# Binding the strand edge of muconolactone delta-isomerase

How can a nanobody grip a surface where hydrophobic side chains sit among charges of both signs? This site on muconolactone delta-isomerase from Actinomycetes combines helices with a β-strand, so a binder must reckon with shape, charge and backbone hydrogen bonding together.

Target sequence: MEFLVTMTTHVPDGTPPDTVDDVRAREAAHSRELAEQGHLLRLWRPPLQPGEWRTLGLFAATDAEELERVLASMPLRIWRIDEVTPLSPHPNDPAGHSK

Starting nanobody: EVQLVESGGGLVQPGGSLRLSCAASGFSSIRSYEIGWVRRAPGKGEELVARIVPLRGSTYYADSVKGRFTISADISKNTAYLQMNSLRVEDTAVYYCARLMIMPGLPDKVLIWGQGTLVTVSS

Folding the sequences together gives this model.
């Protein structure tokens, strides 16, 4: 099952820049692990206003409970609010056609 | 195992006040989770009454309770609260603490249910 997740990050005021950089680096490494596991399929940057930190992700999980475990495992989750749109296959999806 | 334990229910007269508590256990912190209250009245469906995201302090209230109920969280105690003021007979229900997943345009999904606490508003 696939889910489109809007991930909005809000770093607390006064967080040291080196701490933010460390969490970003761990997030990047963890995202590669999730991709290898088949959980993270795509990431995009939406249009943003100055100071906004938001990412759209396409995730695969068996159900919402597994998706939550995947999202909670990500280092950036400590500063992030996730909004989840469950997705169903579309009959006209070009990627849904068999080989 | 993650558990949510509610307390603070009881019998109160119309116009009265109650404060519900929801203690979370098995979590490292409720800071970045969505915690809410869902109520179930006899013969009626479920209603999401209020939700908080402690990280942002952002809140949601059902129209039926706006201006009367206030949700809050104490991250250091891993506890969410629902202050219920100006109670009405129609607020009579079992109130469940819930951990939620935010689903825009859809009802939020309950990931974890508490045991429930009965609130009765009656003369």
């Amino acid at each position: 099952m696939e889910f489109l997740v809007t991930m909005t990050t809000h770093v607390p005021d006064g967080t040291p820049p080196d701490t933010v950089d460390d969490v970003r680096a761990r997030e990047a490494a963890h995202s590669r692990e999730l991709a290898e596991q088949g959980h993270l399929l795509r990431l995009w940057r939406p249009p943003l206003q100055p100071g906004e930190w938001r990412t759209l992700g396409l995730f695969a999980a068996t159900d919402a409970e597994e998706l939550e475990r995947v999202l909670a495992s990500m280092p950036l989750r400590i500063w992030r609010i996730d909004e989840v749109t469950p997705l169903s296959p579309h009959p006209n999806d070009p990627a849904g056609h068999s080989k | 195992e993650v558990q949510l334990v509610e307390s603070g229910g009881g019998l109160v007269q119309p116009g009265g006040s109650l404060r519900l508590s929801c203690a979370a256990s098995g979590f490292s912190s409720i800071r970045s989770y969505e915690i809410g209250w869902v109520r179930r009245a006899p013969g009626k469906g479920e209603e999401l009454v209020a939700r908080i995201v402690p990280l942002r302090g952002s809140t949601y209230y059902a129209d039926s309770v706006k201006g009367r109920f206030t949700i809050s969280a104490d991250i250091s105690k891993n506890t969410a609260y629902l202050q219920m003021n100006s109670l009405r007979v129609e607020d009579t229900a079992v109130y469940y603490c819930a951990r939620l997943m935010i689903m825009p345009g859809l009802p939020d999904k309950v990931l974890i249910w508490g045991q429930g606490t009965l609130v009765t508003v009656s003369s």

Every structure here, and every verdict on binding, comes from computation rather than measurement. Residues are numbered sequentially along each chain, not by an antibody scheme. Each design is compared with the reference, the best design so far.

## 1. I102N

In the binder's CDR3, I102 rests against target E83 and shares a backbone hydrogen bond with target V84. What does asparagine do here?

Result: Computed binding goes down sharply, and no reliable pose emerges. A polar amide may be a poor substitute for isoleucine's hydrocarbon packing.

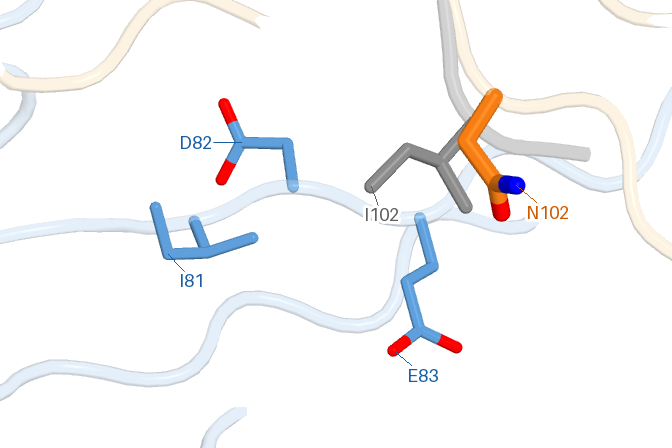
I102N near target I81, D82 and E83, with the old side chain gray, the new one orange and target residues blue. Throughout, dashed lines are the polar contacts of just the one model drawn; the description keeps to bonds found in a majority of the models.

## 2. S32Y

S32 in CDR1 only grazes target R77, I78 and R80. How does tyrosine compare?

Result: This design is expected to be a stronger binder and becomes the reference. Y32 lies against target H10 and I78 through I81, and hydrogen-bonds to the H10 backbone. A broad ring with a polar tip apparently outweighs the packing lost by binder V53 and L55.

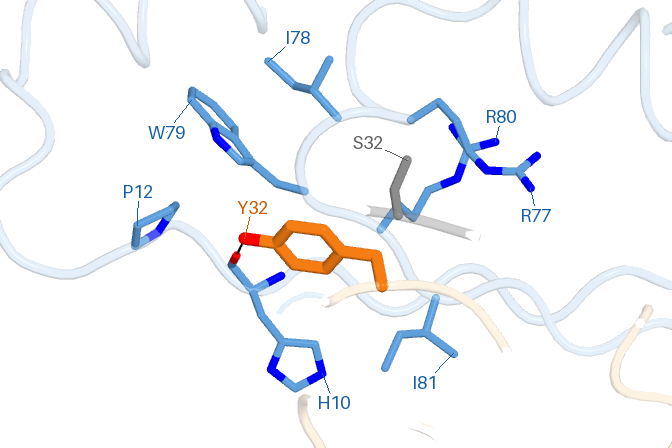
S32Y with target H10, P12 and R77 through I81.

## 3. I102F

Binder I102 contacts E83 and V84 on the target strand. What if it becomes phenylalanine?

Result: The design is far inferior by the score, and its placement is uncertain. Hydrophobic character alone seems insufficient here.

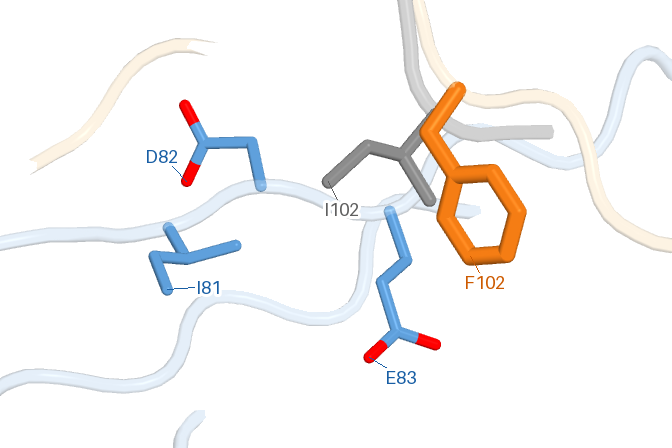
I102F beside target I81, D82 and E83.

## 4. I102V

Valine is branched like isoleucine but one carbon smaller. How does it serve at binder position 102, against target E83 and V84?

Result: A much weaker binder is expected. The packing and backbone bond both persist, and binder K109 adds packing against target E65, so the contacts do not explain the loss.

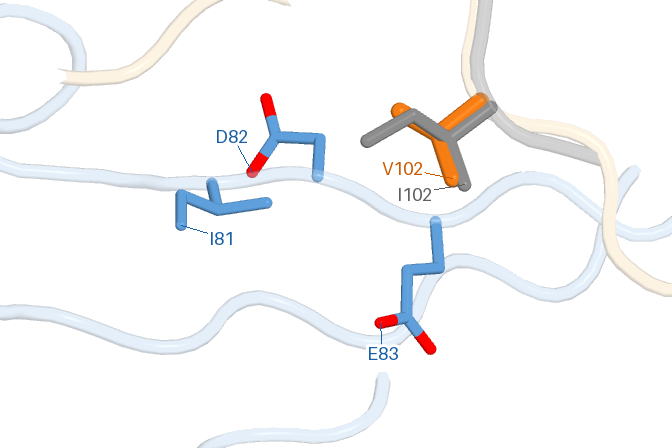
I102V beside target I81, D82 and E83.

## 5. M101I

M101 in CDR3 spans the target's helix and strand, touching A64, E68 and V84. What follows from isoleucine?

Result: Computed binding drops steeply, leaving no dependable pose. Reaching both surfaces may require methionine's long, unbranched chain.

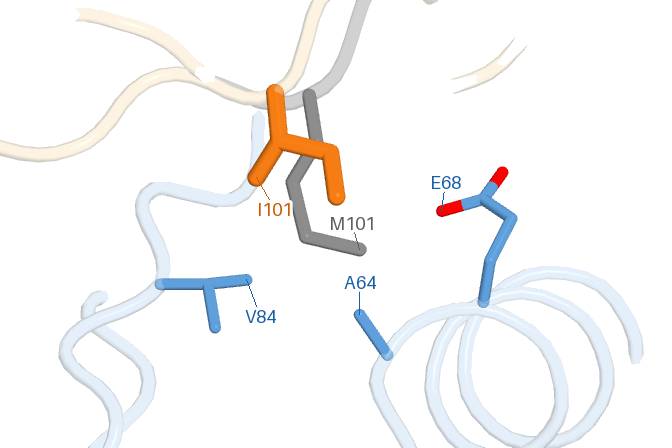
M101I among target A64, E68 and V84.

## 6. Y32D

Binder Y32 covers target H10 and I78 through I81. How does aspartate fare in its place?

Result: By the score, it is far inferior. D32 merely brushes target R77 through I81, although binder R31 gains contact with target P12. Nearby arginines apparently cannot make a short carboxylate worth the lost ring.

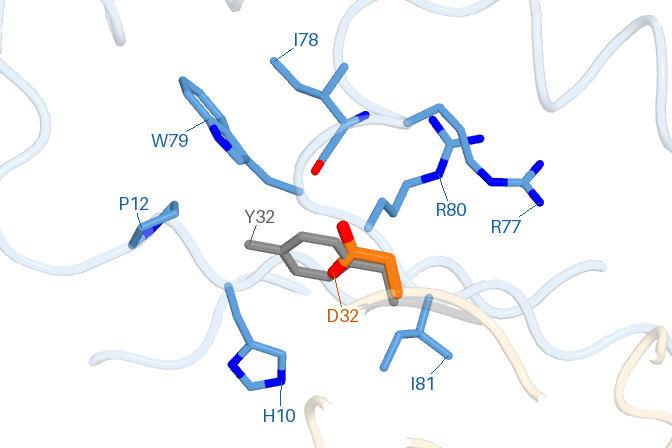
Y32D with target H10, P12 and R77 through I81.

## 7. L111W

L111 in CDR3 leans on target E68, in a helix. What is the effect of tryptophan?

Result: The design is expected to bind much more weakly and cannot be placed reliably. The indole may be too bulky for the space beside the helix.

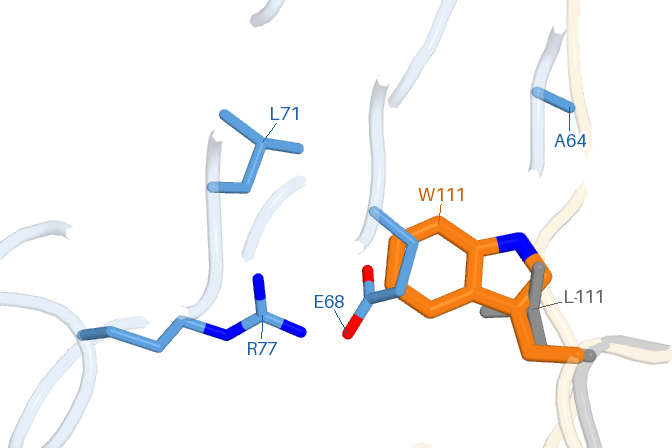
L111W laid onto the earlier pose, near target A64, E68, L71 and R77.

## 8. M103F

M103 in CDR3 sits against target V84 and P86. How does phenylalanine suit this nonpolar patch?

Result: Computed binding goes far down, with no convincing pose. A rigid ring probably cannot follow the surface as flexible methionine does.

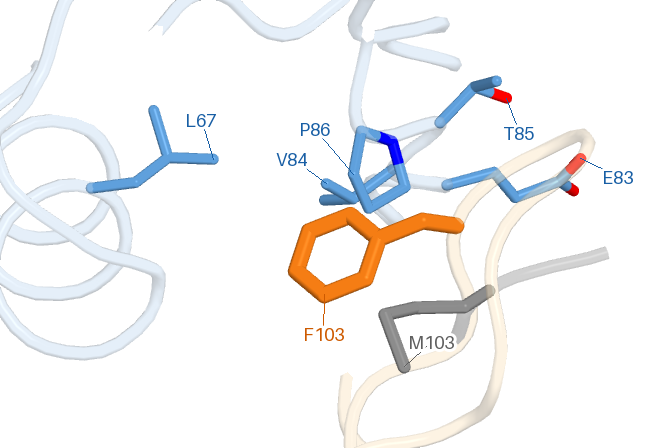
M103F laid onto the earlier pose, near target L67 and E83 through P86.

## 9. R99S

R99 in CDR3 forms a salt bridge with target E68 but lies near the like charge of target R77. What happens with serine?

Result: This design is far inferior by the score and has no settled pose. The salt bridge plausibly matters more than any relief from repulsion.

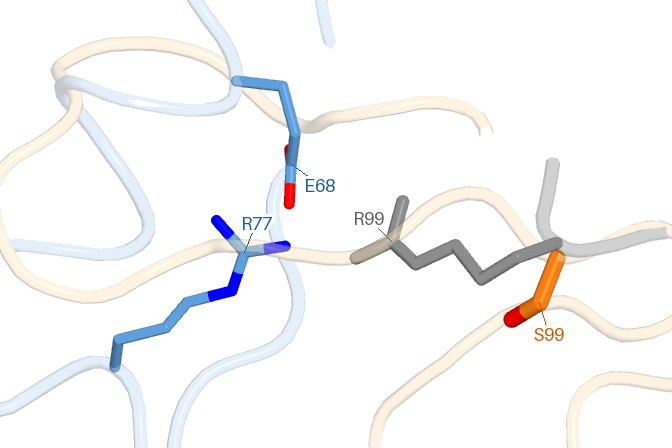
R99S laid onto the earlier pose, near target E68 and R77.

## 10. I102Y

Binder I102 presses against the acidic target residue E83. What does tyrosine, a ring bearing a hydroxyl, do there?

Result: Binding is predicted to be much weaker, and the pose is unresolved. As with phenylalanine, the ring's shape may be unsuitable.

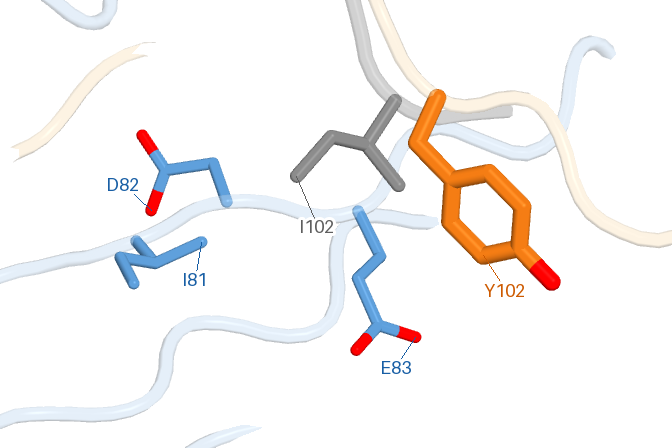
I102Y beside target I81, D82 and E83.

## 11. R99N

Binder R99 pairs with target E68, close to target R77. How does neutral asparagine compare?

Result: Computed binding falls heavily, without a trustworthy pose. Together with serine, this suggests a need for arginine's charge, reach or both.

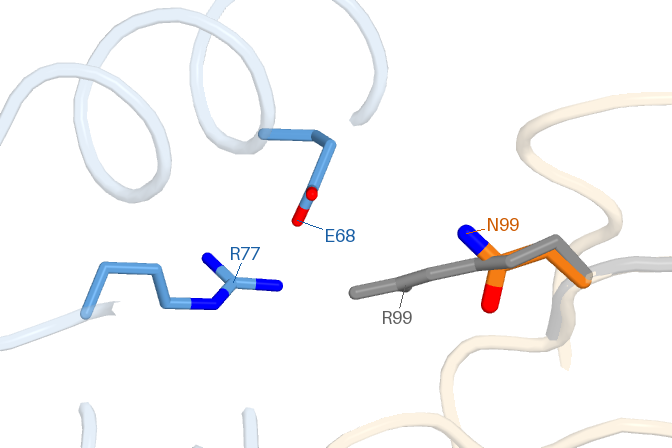
R99N laid onto the earlier pose, near target E68 and R77.

## 12. K109N

K109 in CDR3 touches target A64 and forms a salt bridge with target E65. What comes of asparagine here?

Result: A far weaker binder is expected, and its position on the target is unclear. The short, neutral amide probably cannot replace lysine along this acidic surface.

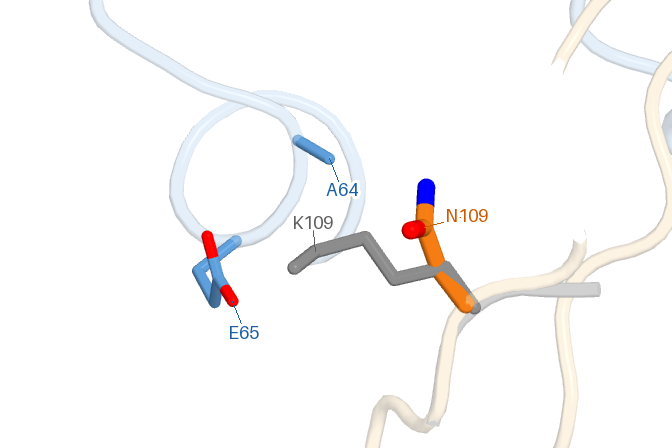
K109N laid onto the earlier pose, near target A64 and E65.

## 13. Y32M

Binder Y32 bonds to the target's H10 backbone and lies across I78 through I81. What if methionine replaces it?

Result: Computed binding goes down, though less than with aspartate. M32 still meets target W79, R80 and I81 but loses H10 and I78, suggesting that a nonpolar chain does only part of tyrosine's job.

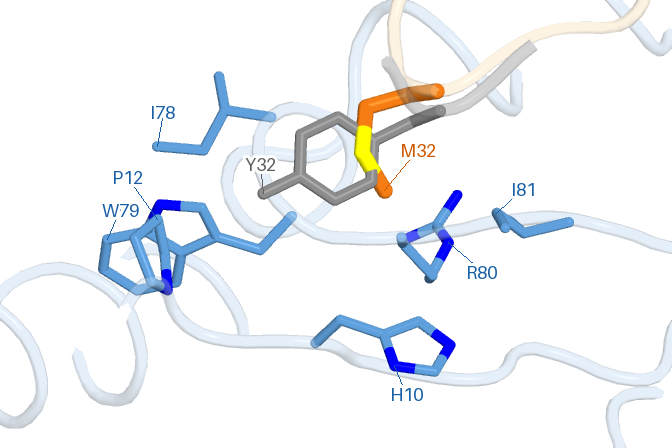
Y32M with target H10, P12 and I78 through I81.

## 14. P104I

P104 in CDR3 contacts target E83. How does isoleucine perform in its place?

Result: The design is superior by the score and becomes the reference, keeping Y32. I104 lies along target E83, V84 and T85 and forms a backbone hydrogen bond with V84. Unlike proline, isoleucine has a backbone NH, which likely extends the pairing with the target strand.

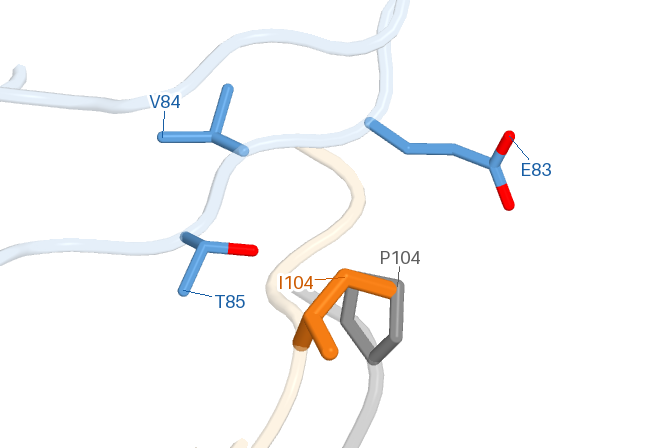
P104I along target E83, V84 and T85.

## 15. Y32W

Binder Y32 spans target H10 and I78 through I81, bonding to the H10 backbone. What does the larger ring system of tryptophan do?

Result: Computed binding goes down greatly. W32 touches target H10, P12, I78 and W79 and bonds to the I78 backbone instead, giving up R80 and I81. Tyrosine's particular fit seems to count for more than aromatic area.

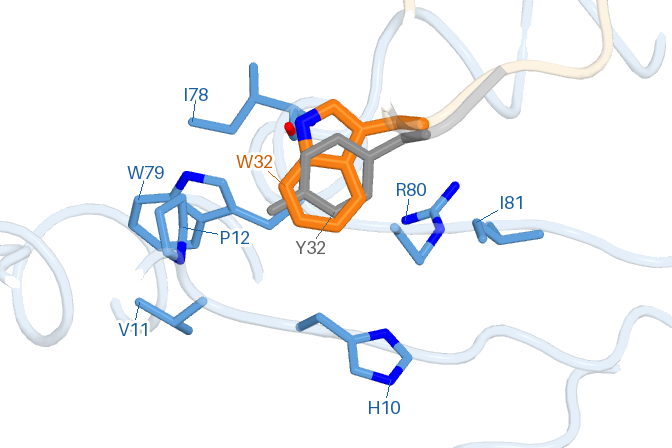
Y32W with target H10 through P12 and I78 through I81.

## 16. Y33R

Y33 in CDR1 makes only glancing contact with target R77. What happens when it becomes arginine?

Result: A stronger binder is expected, and R33 joins Y32 and I104 in the reference. It lies against target R77 and hydrogen-bonds to the target's R80 backbone, while binder M101 gains contact with target L67. These gains appear to outweigh the repulsion between arginines.

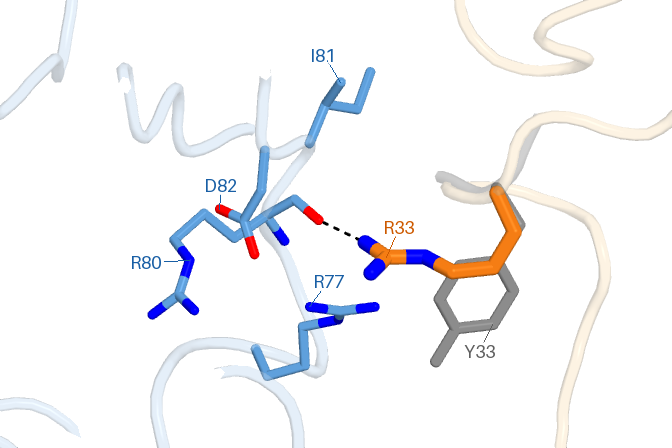
Y33R near target R77, R80, I81 and D82.

## 17. I102Y

With R33 and I104 in place, binder I102 still meets target E83 and V84. How does tyrosine fare in this setting?

Result: It is again far inferior by the score. This time Y102 keeps both the packing and the backbone bond, so its contacts do not explain the drop. Elsewhere, binder V53 regains target I81, and binder R56 approaches the like charge of target R54, a possible cost.

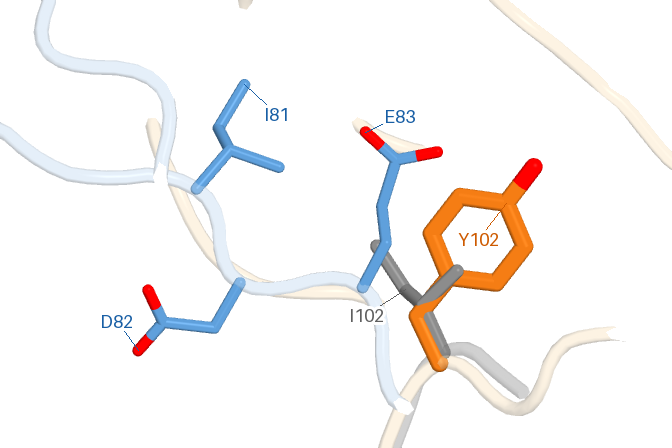
I102Y beside target I81, D82 and E83.

## 18. R56N

R56 in CDR2 rests on target I81 and forms a salt bridge with target E83. What is the effect of asparagine?

Result: Computed binding is about unchanged, and the reference keeps R56. N56 loses the bridge and scarcely reaches I81, suggesting that these contacts bring little net benefit.

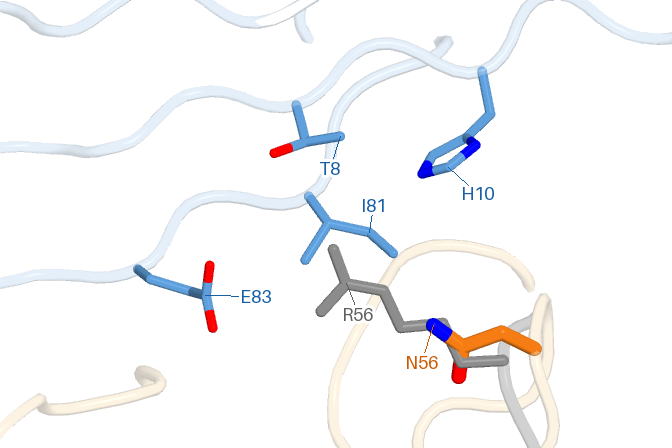
R56N near target T8, H10, I81 and E83.

## What this target wants

The best design carries S32Y, Y33R and P104I. It is expected to be a much stronger binder than the start, and its interface is predicted with confidence.

Final sequence: EVQLVESGGGLVQPGGSLRLSCAASGFSSIRYREIGWVRRAPGKGEELVARIVPLRGSTYYADSVKGRFTISADISKNTAYLQMNSLRVEDTAVYYCARLMIMIGLPDKVLIWGQGTLVTVSS

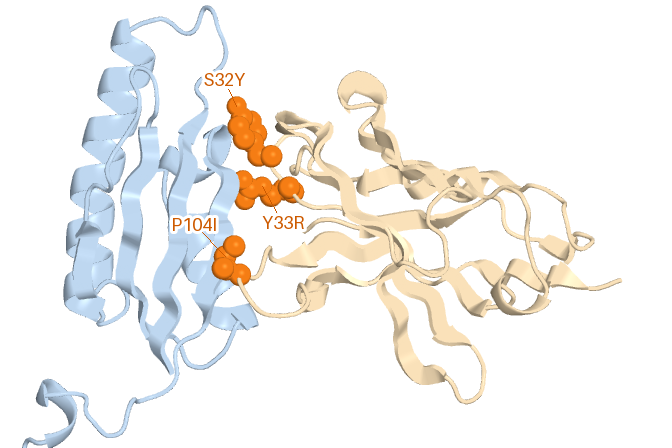
The final complex, with the target pale blue, the binder pale orange and the side chains changed by S32Y, Y33R and P104I as orange spheres.

The predictions favor a CDR3 that pairs with the target strand, with isoleucines at 102 and 104 both making backbone bonds to target V84. Flexible methionines at binder 101 and 103 cover the neighboring nonpolar surface. Binder R99, K109 and L111 face the target's helix around A64 and E68, although the K109 salt bridge is absent from the final model.

In CDR1, the predictions favor tyrosine at 32 and arginine at 33, each combining packing with a hydrogen bond to the target backbone. Binder position 56 accepts either arginine or asparagine.

They disfavor aromatic replacements at binder 102, 103 and 111, branched isoleucine at 101, and short neutral side chains at 99 and 109. Position 102 also fares poorly with asparagine or even valine, and at 32 neither aspartate, methionine nor tryptophan matches tyrosine.